# Tuning a helical minibinder against Immunity protein 53

The target is Immunity protein 53 from Cohaesibacter, and the sequence used here may be a single domain of it. Its binding site is a surface of β-strands bordered by polar loops. Every structure and binding effect described here is a computational prediction, with no measurement behind it.

Target sequence: MNVSKIEAWFKDRCDGDWEHQGGITIETTDNPGWYILIEFDDLKHGVDSTIKERNILRSDSDFIMFNYQKEAQSLEISCGVNNLSEALEIFLGLED

Starting binder, 77 residues: QRRRRSAEIEEELEELDEFMRRMAGRAGVSASTADGLFSAFKEEIDENDSEEEALEAINRMYFEAYQFFEREAKAQR

Backbone model:
């Protein structure tokens, strides 16, 4: 439902150059679930290590796990089948 | 360089081990494969410079284990 927030995030970053290396990839996984890769180059703007330390593990099928790669300026997320929207909202909240 | 693990680190590793056993089981990955990965994770934790860095590494190991098991399960298909 909040797809327009993802669109705005991407549009705000596009400048003719950044989008050749930055962006978002979303894939389904066999476990089943979702894999999300976010590539960005503005780590100083808000990716806090505290979010990386707080995986959400409610059950074997209701979870969100993060892998923040400071050097690569990327965030990877694995989550359950029903956790895609929640995972994306958490990512968007890191801009605060 | 040998480092003694704190009680907090030991507790966090136990929780990770329990998670890994459940996820390996759900993915159809053998217990011996899961045990091997966990052993490698413990060695990595012993090489961290500080307790804070070790805790951060453990937090990332959940993602790493999950991805590893997904790849192992996929190879069986």
């Amino acid at each position: 439902m909040n797809v327009s927030k993802i669109e705005a995030w991407f549009k705000d970053r596009c400048d003719g150059d950044w989008e050749h290396q930055g962006g978002i990839t979303i894939e389904t996984t066999d476990n089943p679930g979702w894999y999300i890769l976010i590539e960005f180059d503005d780590l100083k703007h808000g990716v806090d290590s505290t979010i990386k330390e707080r995986n959400i593990l409610r059950s074997d099928s209701d979870f969100i796990m993060f892998n923040y790669q400071k050097e690569a300026q990327s965030l990877e997320i694995s989550c359950g089948v029903n956790n895609l929207s929640e995972a994306l909202e958490i990512f968007l909240g890191l801009e605060d | 360089q040998r480092r003694r693990r704190s009680a907090e680190i030991e507790e966090e590793l136990e929780e990770l081990d329990e998670f890994m056993r459940r996820m390996a089981g759900r993915a159809g990955v053998s217990a011996s494969t899961a045990d091997g990965l966990f052993s490698a994770f413990k060695e990595e934790i012993d090489e961290n410079d500080s307790e804070e860095e070790a805790l951060e590494a453990i937090n990332r190991m959940y993602f790493e284990a999950y991805q590893f098991f997904e790849r192992e399960a996929k190879a069986q298909r």

The binder's helix 3 lays Y62, F63 and Y66 across the strands, around the target's M65. Further along, the binder's E70 and R77 meet the target loop carrying D30 and N31. Helix 1 contributes F19 against the target's M65, and R22, M23 and R26 around the target's D60. Swaps are always in the binder, and each design is made from, and compared with, the best design so far.

## Helix 3 along the strands and the D30 loop

The first design, Y66→F, is predicted to be neutral and is not kept. The tyrosine hydrogen-bonds to the target's N31 and rests against target residues N31, F63, M65 and S78. Phenylalanine loses the hydrogen bond but covers the same residues, while the binder's R26 picks up a bond to the N31 backbone. The ring seems to matter more than its hydroxyl.

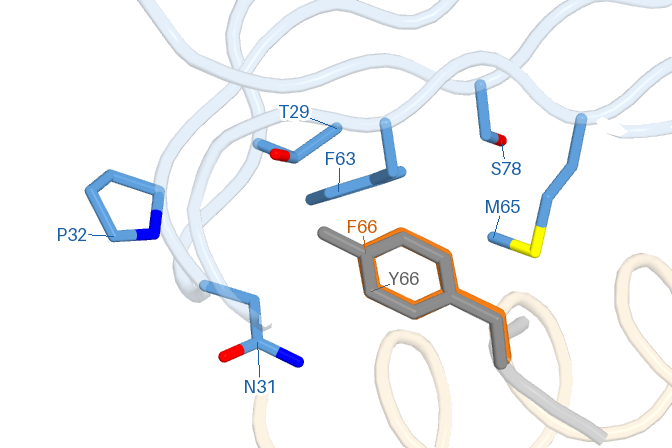
Y66→F near target N31, F63, M65 and S78, with the old side chain in gray, the new one in orange and target residues in blue. The close-ups each come from a single predicted structure, whose polar contacts are dashed; some don't hold up in repeat predictions, and the text doesn't count them.

E70→D is predicted to strengthen binding greatly, and this becomes the best design so far. Both acids touch the target's T29 and hydrogen-bond to the backbone of D30, despite the nearby like charge. Aspartate, one carbon shorter, no longer leans on N31. The binder's Y66 now bonds to N31 through its backbone instead of its side chain, and binder Q67 reaches the target's Y35. A shorter side chain may let the helix settle more comfortably against the loop.

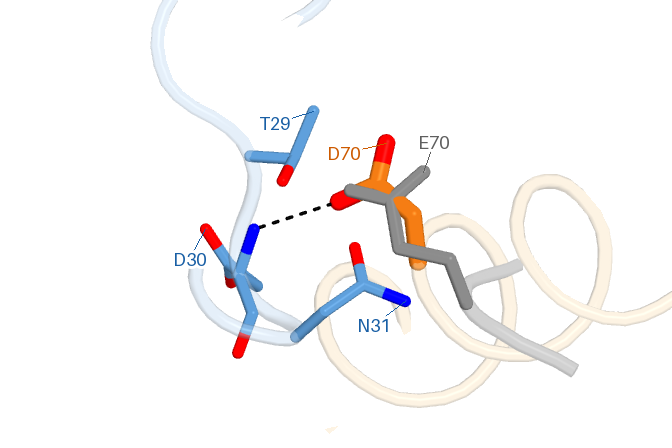
E70→D beside target T29, D30 and N31.

With Y62→Q, the design is a much poorer predicted binder. Tyrosine lies against the target's L57 and M65, whereas glutamine leaves both and hydrogen-bonds to the target's N55. An exposed polar bond, which must compete with water, is probably a poor trade for covering two hydrophobic side chains.

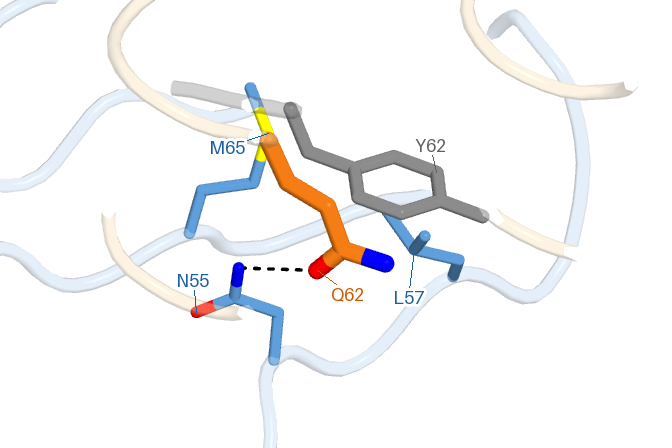
Y62→Q among target N55, L57 and M65.

Pairing Y62→Q with Y66→F is also predicted to be strongly deleterious. Glutamine again abandons the target's L57 and M65 for N55, and phenylalanine keeps the ring contacts but loses hydrogen bonds to the target's N31 and P32. A new salt bridge from binder E12 to target R54 does not rescue the design. The glutamine swap, costly on its own, is the likelier cause.

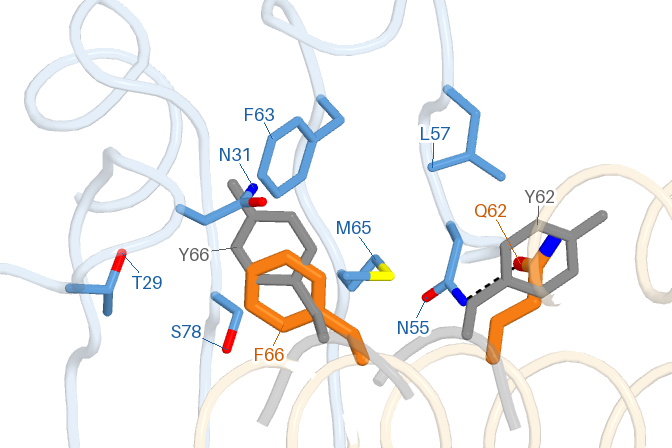
Y62→Q and Y66→F with target N31, N55, L57, F63 and M65.

## Helix 1 and its neighbors around M65 and D60

Together, F19→M, R22→I and A73→V are predicted to weaken binding sharply. Methionine fails to hold the phenylalanine's contact with the target's M65, and isoleucine still touches the target's D60 but cannot form arginine's salt bridge. Valine makes fuller contact with target D30 than alanine does, while the binder's K74 loses its salt bridge there. Any of these changes could contribute, and the design is dropped.

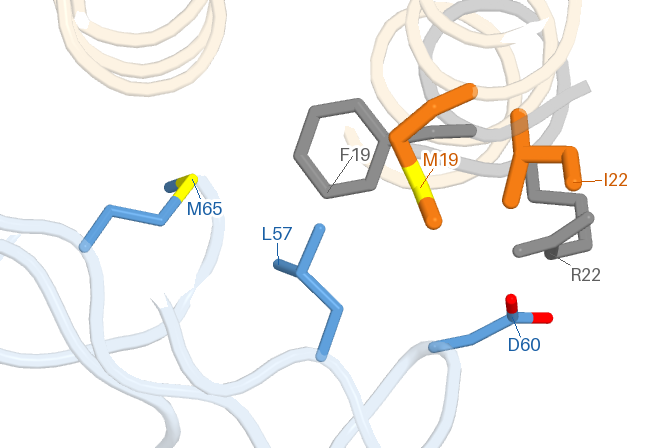
F19→M and R22→I near target L57, D60 and M65.

M23→F gives a poorer predicted binder. The ring keeps methionine's contact with the target's D60 and adds one with the target's F63, but the binder's Y62 loses touch with target M65. The rigid side chain may disturb the packing nearby, so an added contact need not be a net gain.

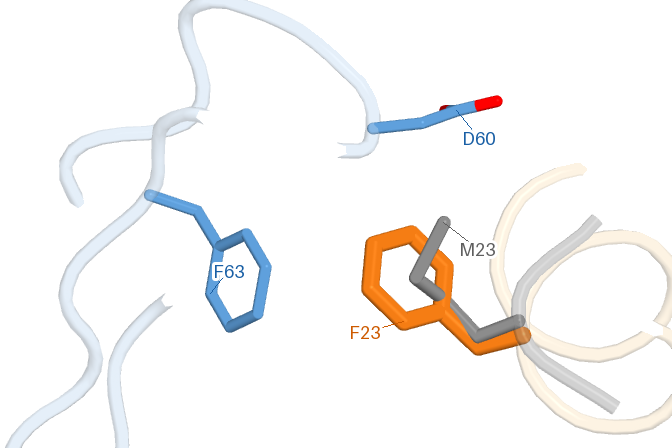
M23→F next to target D60 and F63.

The combination of F19→W and Y66→F is predicted to be beneficial, and both swaps pass into the best design so far. Tryptophan sits against the target's M65, as phenylalanine did. At position 66, the ring contacts and the backbone bond to target N31 survive, while the bond to P32 goes. The larger indole might cover M65 better, but the contacts do not explain the gain, and tryptophan is not tested alone.

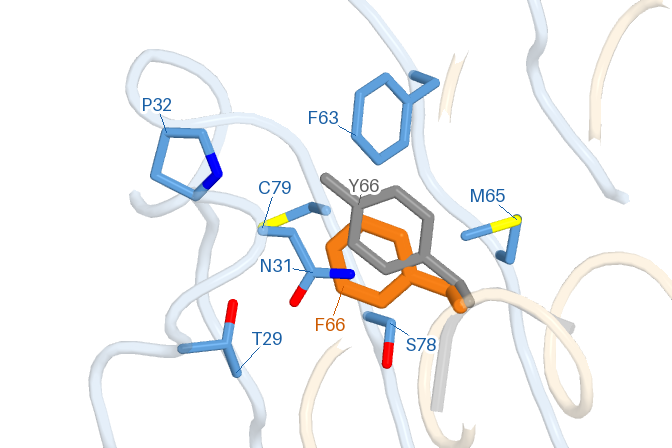
Y66→F among target N31, P32, F63, M65 and S78.

## Positions 62 and 70 on helix 3

A design carrying Y62→V, D70→V and A73→R is a far poorer predicted binder. The model cannot place it reliably on the target, so its new contacts are unknown. It gives up both the ring over the target's L57 and M65 and the polar group that bonds to the target's D30 backbone. Arginine might in principle pair with D30, but its own effect cannot be separated.

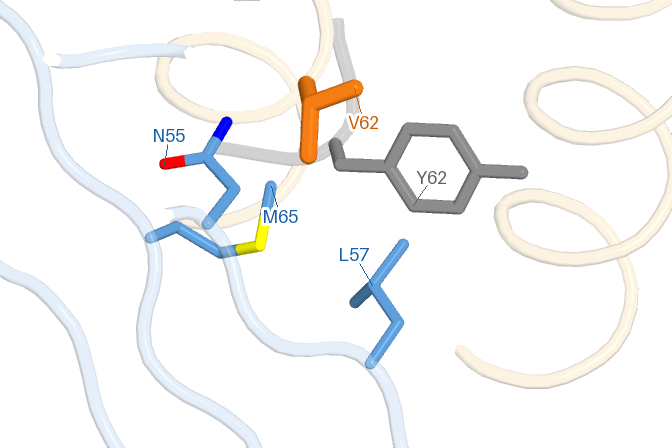
Y62→V with target N55, L57 and M65.

Predicted binding also falls steeply with Y62→V, F66→Y and D70→H, and again the binder's position is uncertain. Tyrosine at 66 has already been accommodated, so suspicion falls on the other swaps. Valine may be too short to reach the target's L57 and M65, and histidine too bulky beside its T29 and D30.

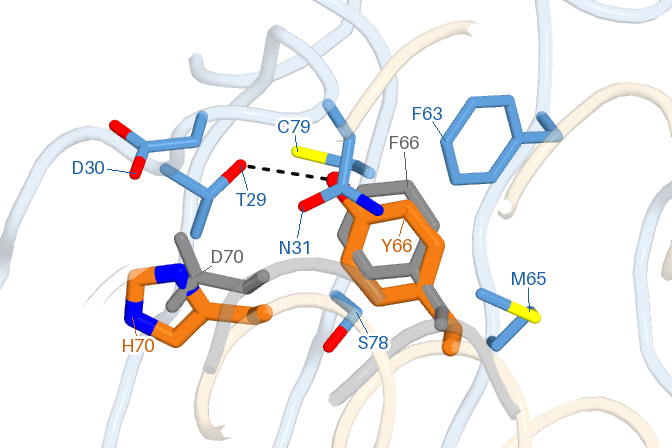
F66→Y and D70→H near target T29, D30, N31 and M65.

Tried alone in the design containing W19 and F66, Y62→Q is predicted to weaken binding. This time glutamine stays in contact with the target's M65 but still loses L57, and the binder's A27 comes away from target N31. The penalty is milder than before, consistent with part of the hydrophobic patch remaining covered.

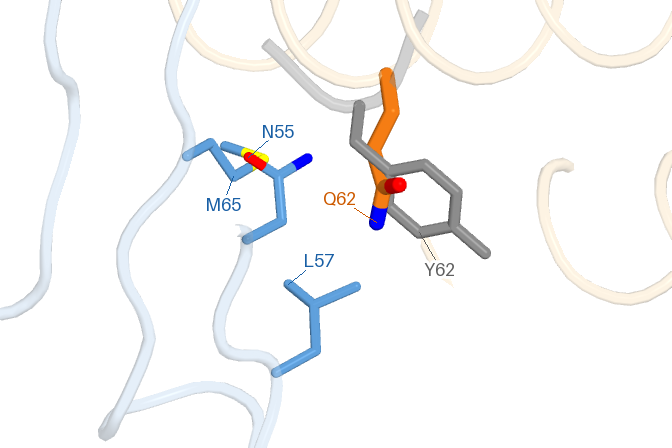
Y62→Q beside target N55, L57 and M65.

D70→N is predicted to make little difference, so aspartate stays. Asparagine preserves the contact with the target's T29 and the hydrogen bond to the D30 backbone, while removing the like-charge pairing. Since that relief brings no clear benefit, length and hydrogen bonding appear to count for more than charge here.

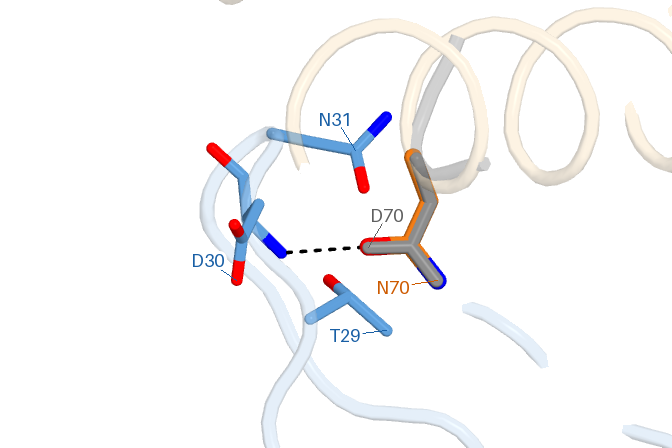
D70→N against target T29, D30 and N31.

M23→K with D70→E is predicted to be highly deleterious. Lysine hydrogen-bonds to the backbone of the target's D60 but gives up methionine's packing against target D60 and F63. Glutamate only grazes the target's D30 and N31, losing both the T29 contact and the backbone bond. This agrees with the earlier preference for a short residue at 70, although lysine may share the blame.

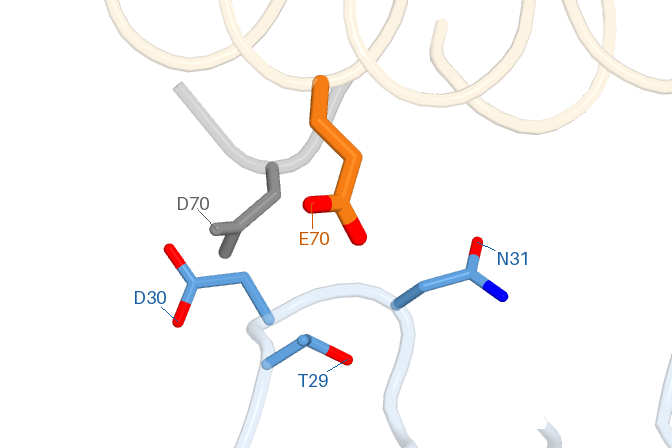
D70→E alongside target T29, D30 and N31.

## The center of the strands and the edges of the site

Swapping A27→H and F63→Y yields a much poorer predicted binder, with no dependable placement on the target. Before the swaps, alanine fits against the target's N31 with a bond between their backbones, and the binder's F63 nestles among target M65, N67, E76, I77 and S78. Either spot may lack room for the added atoms, but this design cannot tell us which.

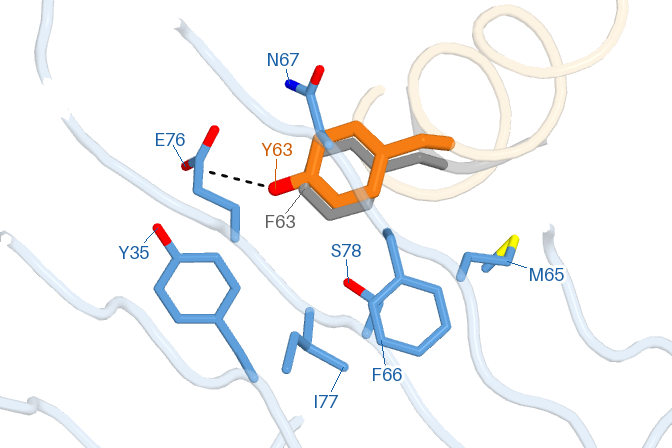
F63→Y with target Y35, M65, N67, E76, I77 and S78.

N59→D, Q67→M and A73→L together are predicted to strengthen binding, and all three join the best design so far. Aspartate keeps the backbone bond to the target's N55, adds another hydrogen bond there and forms a salt bridge with the target's R54. Methionine retains glutamine's contact with target Y35 but drops its hydrogen bond to S78. Leucine rests against target D30, which alanine hardly reached. The binder's R26 also gains a salt bridge to target D60. Charge pairing and fuller packing could both help, and no single swap can be credited.

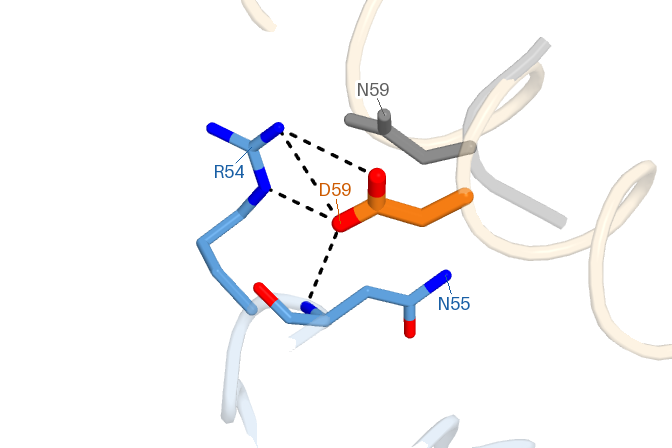
N59→D next to target R54 and N55.

The set F63→L, F66→Q and R77→H is predicted to weaken binding severely, leaving the arrangement of the complex unresolved. It removes the two rings with the broadest reach across the strands, along with the arginine that forms a salt bridge to the target's D30. Smaller or more polar side chains probably cannot cover the same surface, and histidine is usually uncharged, though the separate costs are unknown.

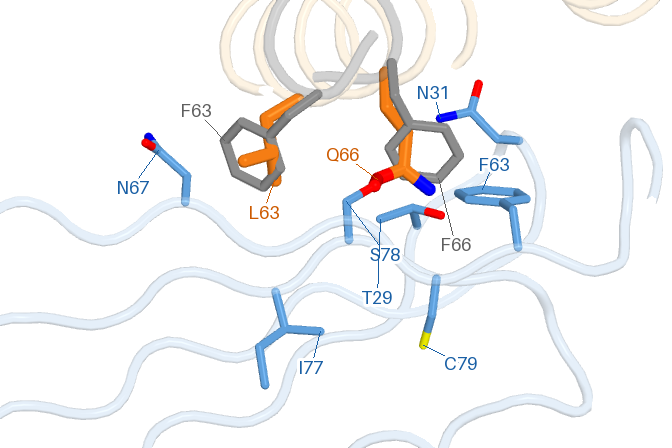
F63→L and F66→Q near target N31, F63, N67, I77 and S78.

With D17→R, R26→K and Y62→E, the result is a poorer predicted binder. Position 17 has no lasting contact with the target either way. Lysine only brushes the target's D60, losing arginine's salt bridge. Glutamate leaves the target's L57 and M65 for a hydrogen bond to N55, echoing the unfavorable trade seen with glutamine.

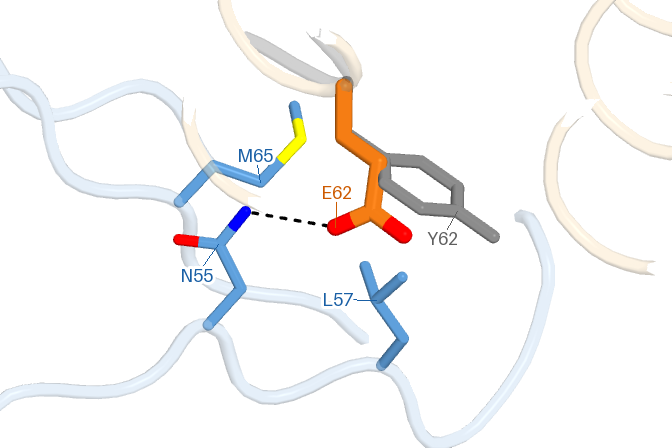
Y62→E among target N55, L57 and M65.

Restoring tyrosine through F66→Y is predicted to be neutral, and phenylalanine is retained. Tyrosine adds a hydrogen bond to the target's T29 and loses contact with M65, while still touching target T29, N31, F63 and S78. Once again, either ring serves.

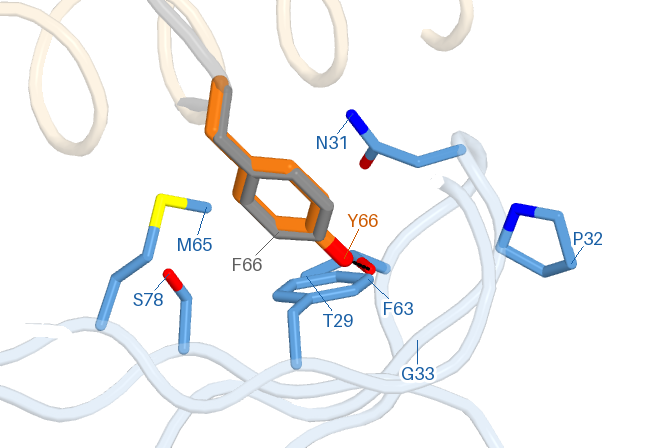
F66→Y with target T29, N31, F63, M65 and S78.

## What the target wants from a binder

The best design overall carries F19→W, N59→D, Y66→F, Q67→M, E70→D and A73→L. It is a far better predicted binder than the start, and its interface is modelled with confidence.

Final binder: QRRRRSAEIEEELEELDEWMRRMAGRAGVSASTADGLFSAFKEEIDENDSEEEALEAIDRMYFEAFMFFDRELKAQR

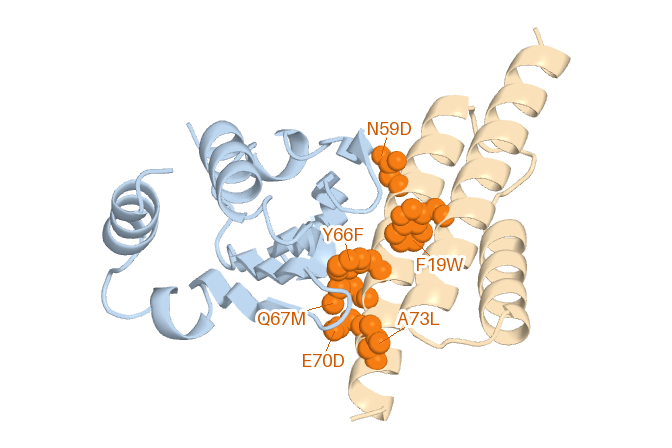
The final complex, with the target in pale blue, the binder in pale orange and side chains that differ from the start as orange spheres.

The predictions favor an aromatic core on helix 3. Binder Y62 covers the target's L57 and M65, binder F63 fills the space between target Y35, M65 and S78, and either phenylalanine or tyrosine at 66 spans from the strands to the target's N31. At binder position 70 they favor a short polar residue, aspartate or asparagine, that touches the target's T29 and bonds to the D30 backbone.

Around this core, the favored design matches the target's charges: binder R22 and R26 pair with D60, K74 and R77 with D30, and D59 with R54. Binder M23, M67 and L73 add packing against target D60, Y35 and D30, respectively. The support for W19, D59, M67 and L73 comes only from combined swaps, and W19 is not among the final design's steady contacts.

The predictions argue most directly against glutamine at 62, glutamate at 70 and phenylalanine at 23. Every design that replaces the binder's Y62 or F63, or one of its salt-bridging arginines, is also a poorer predicted binder, although most of these carry other swaps too.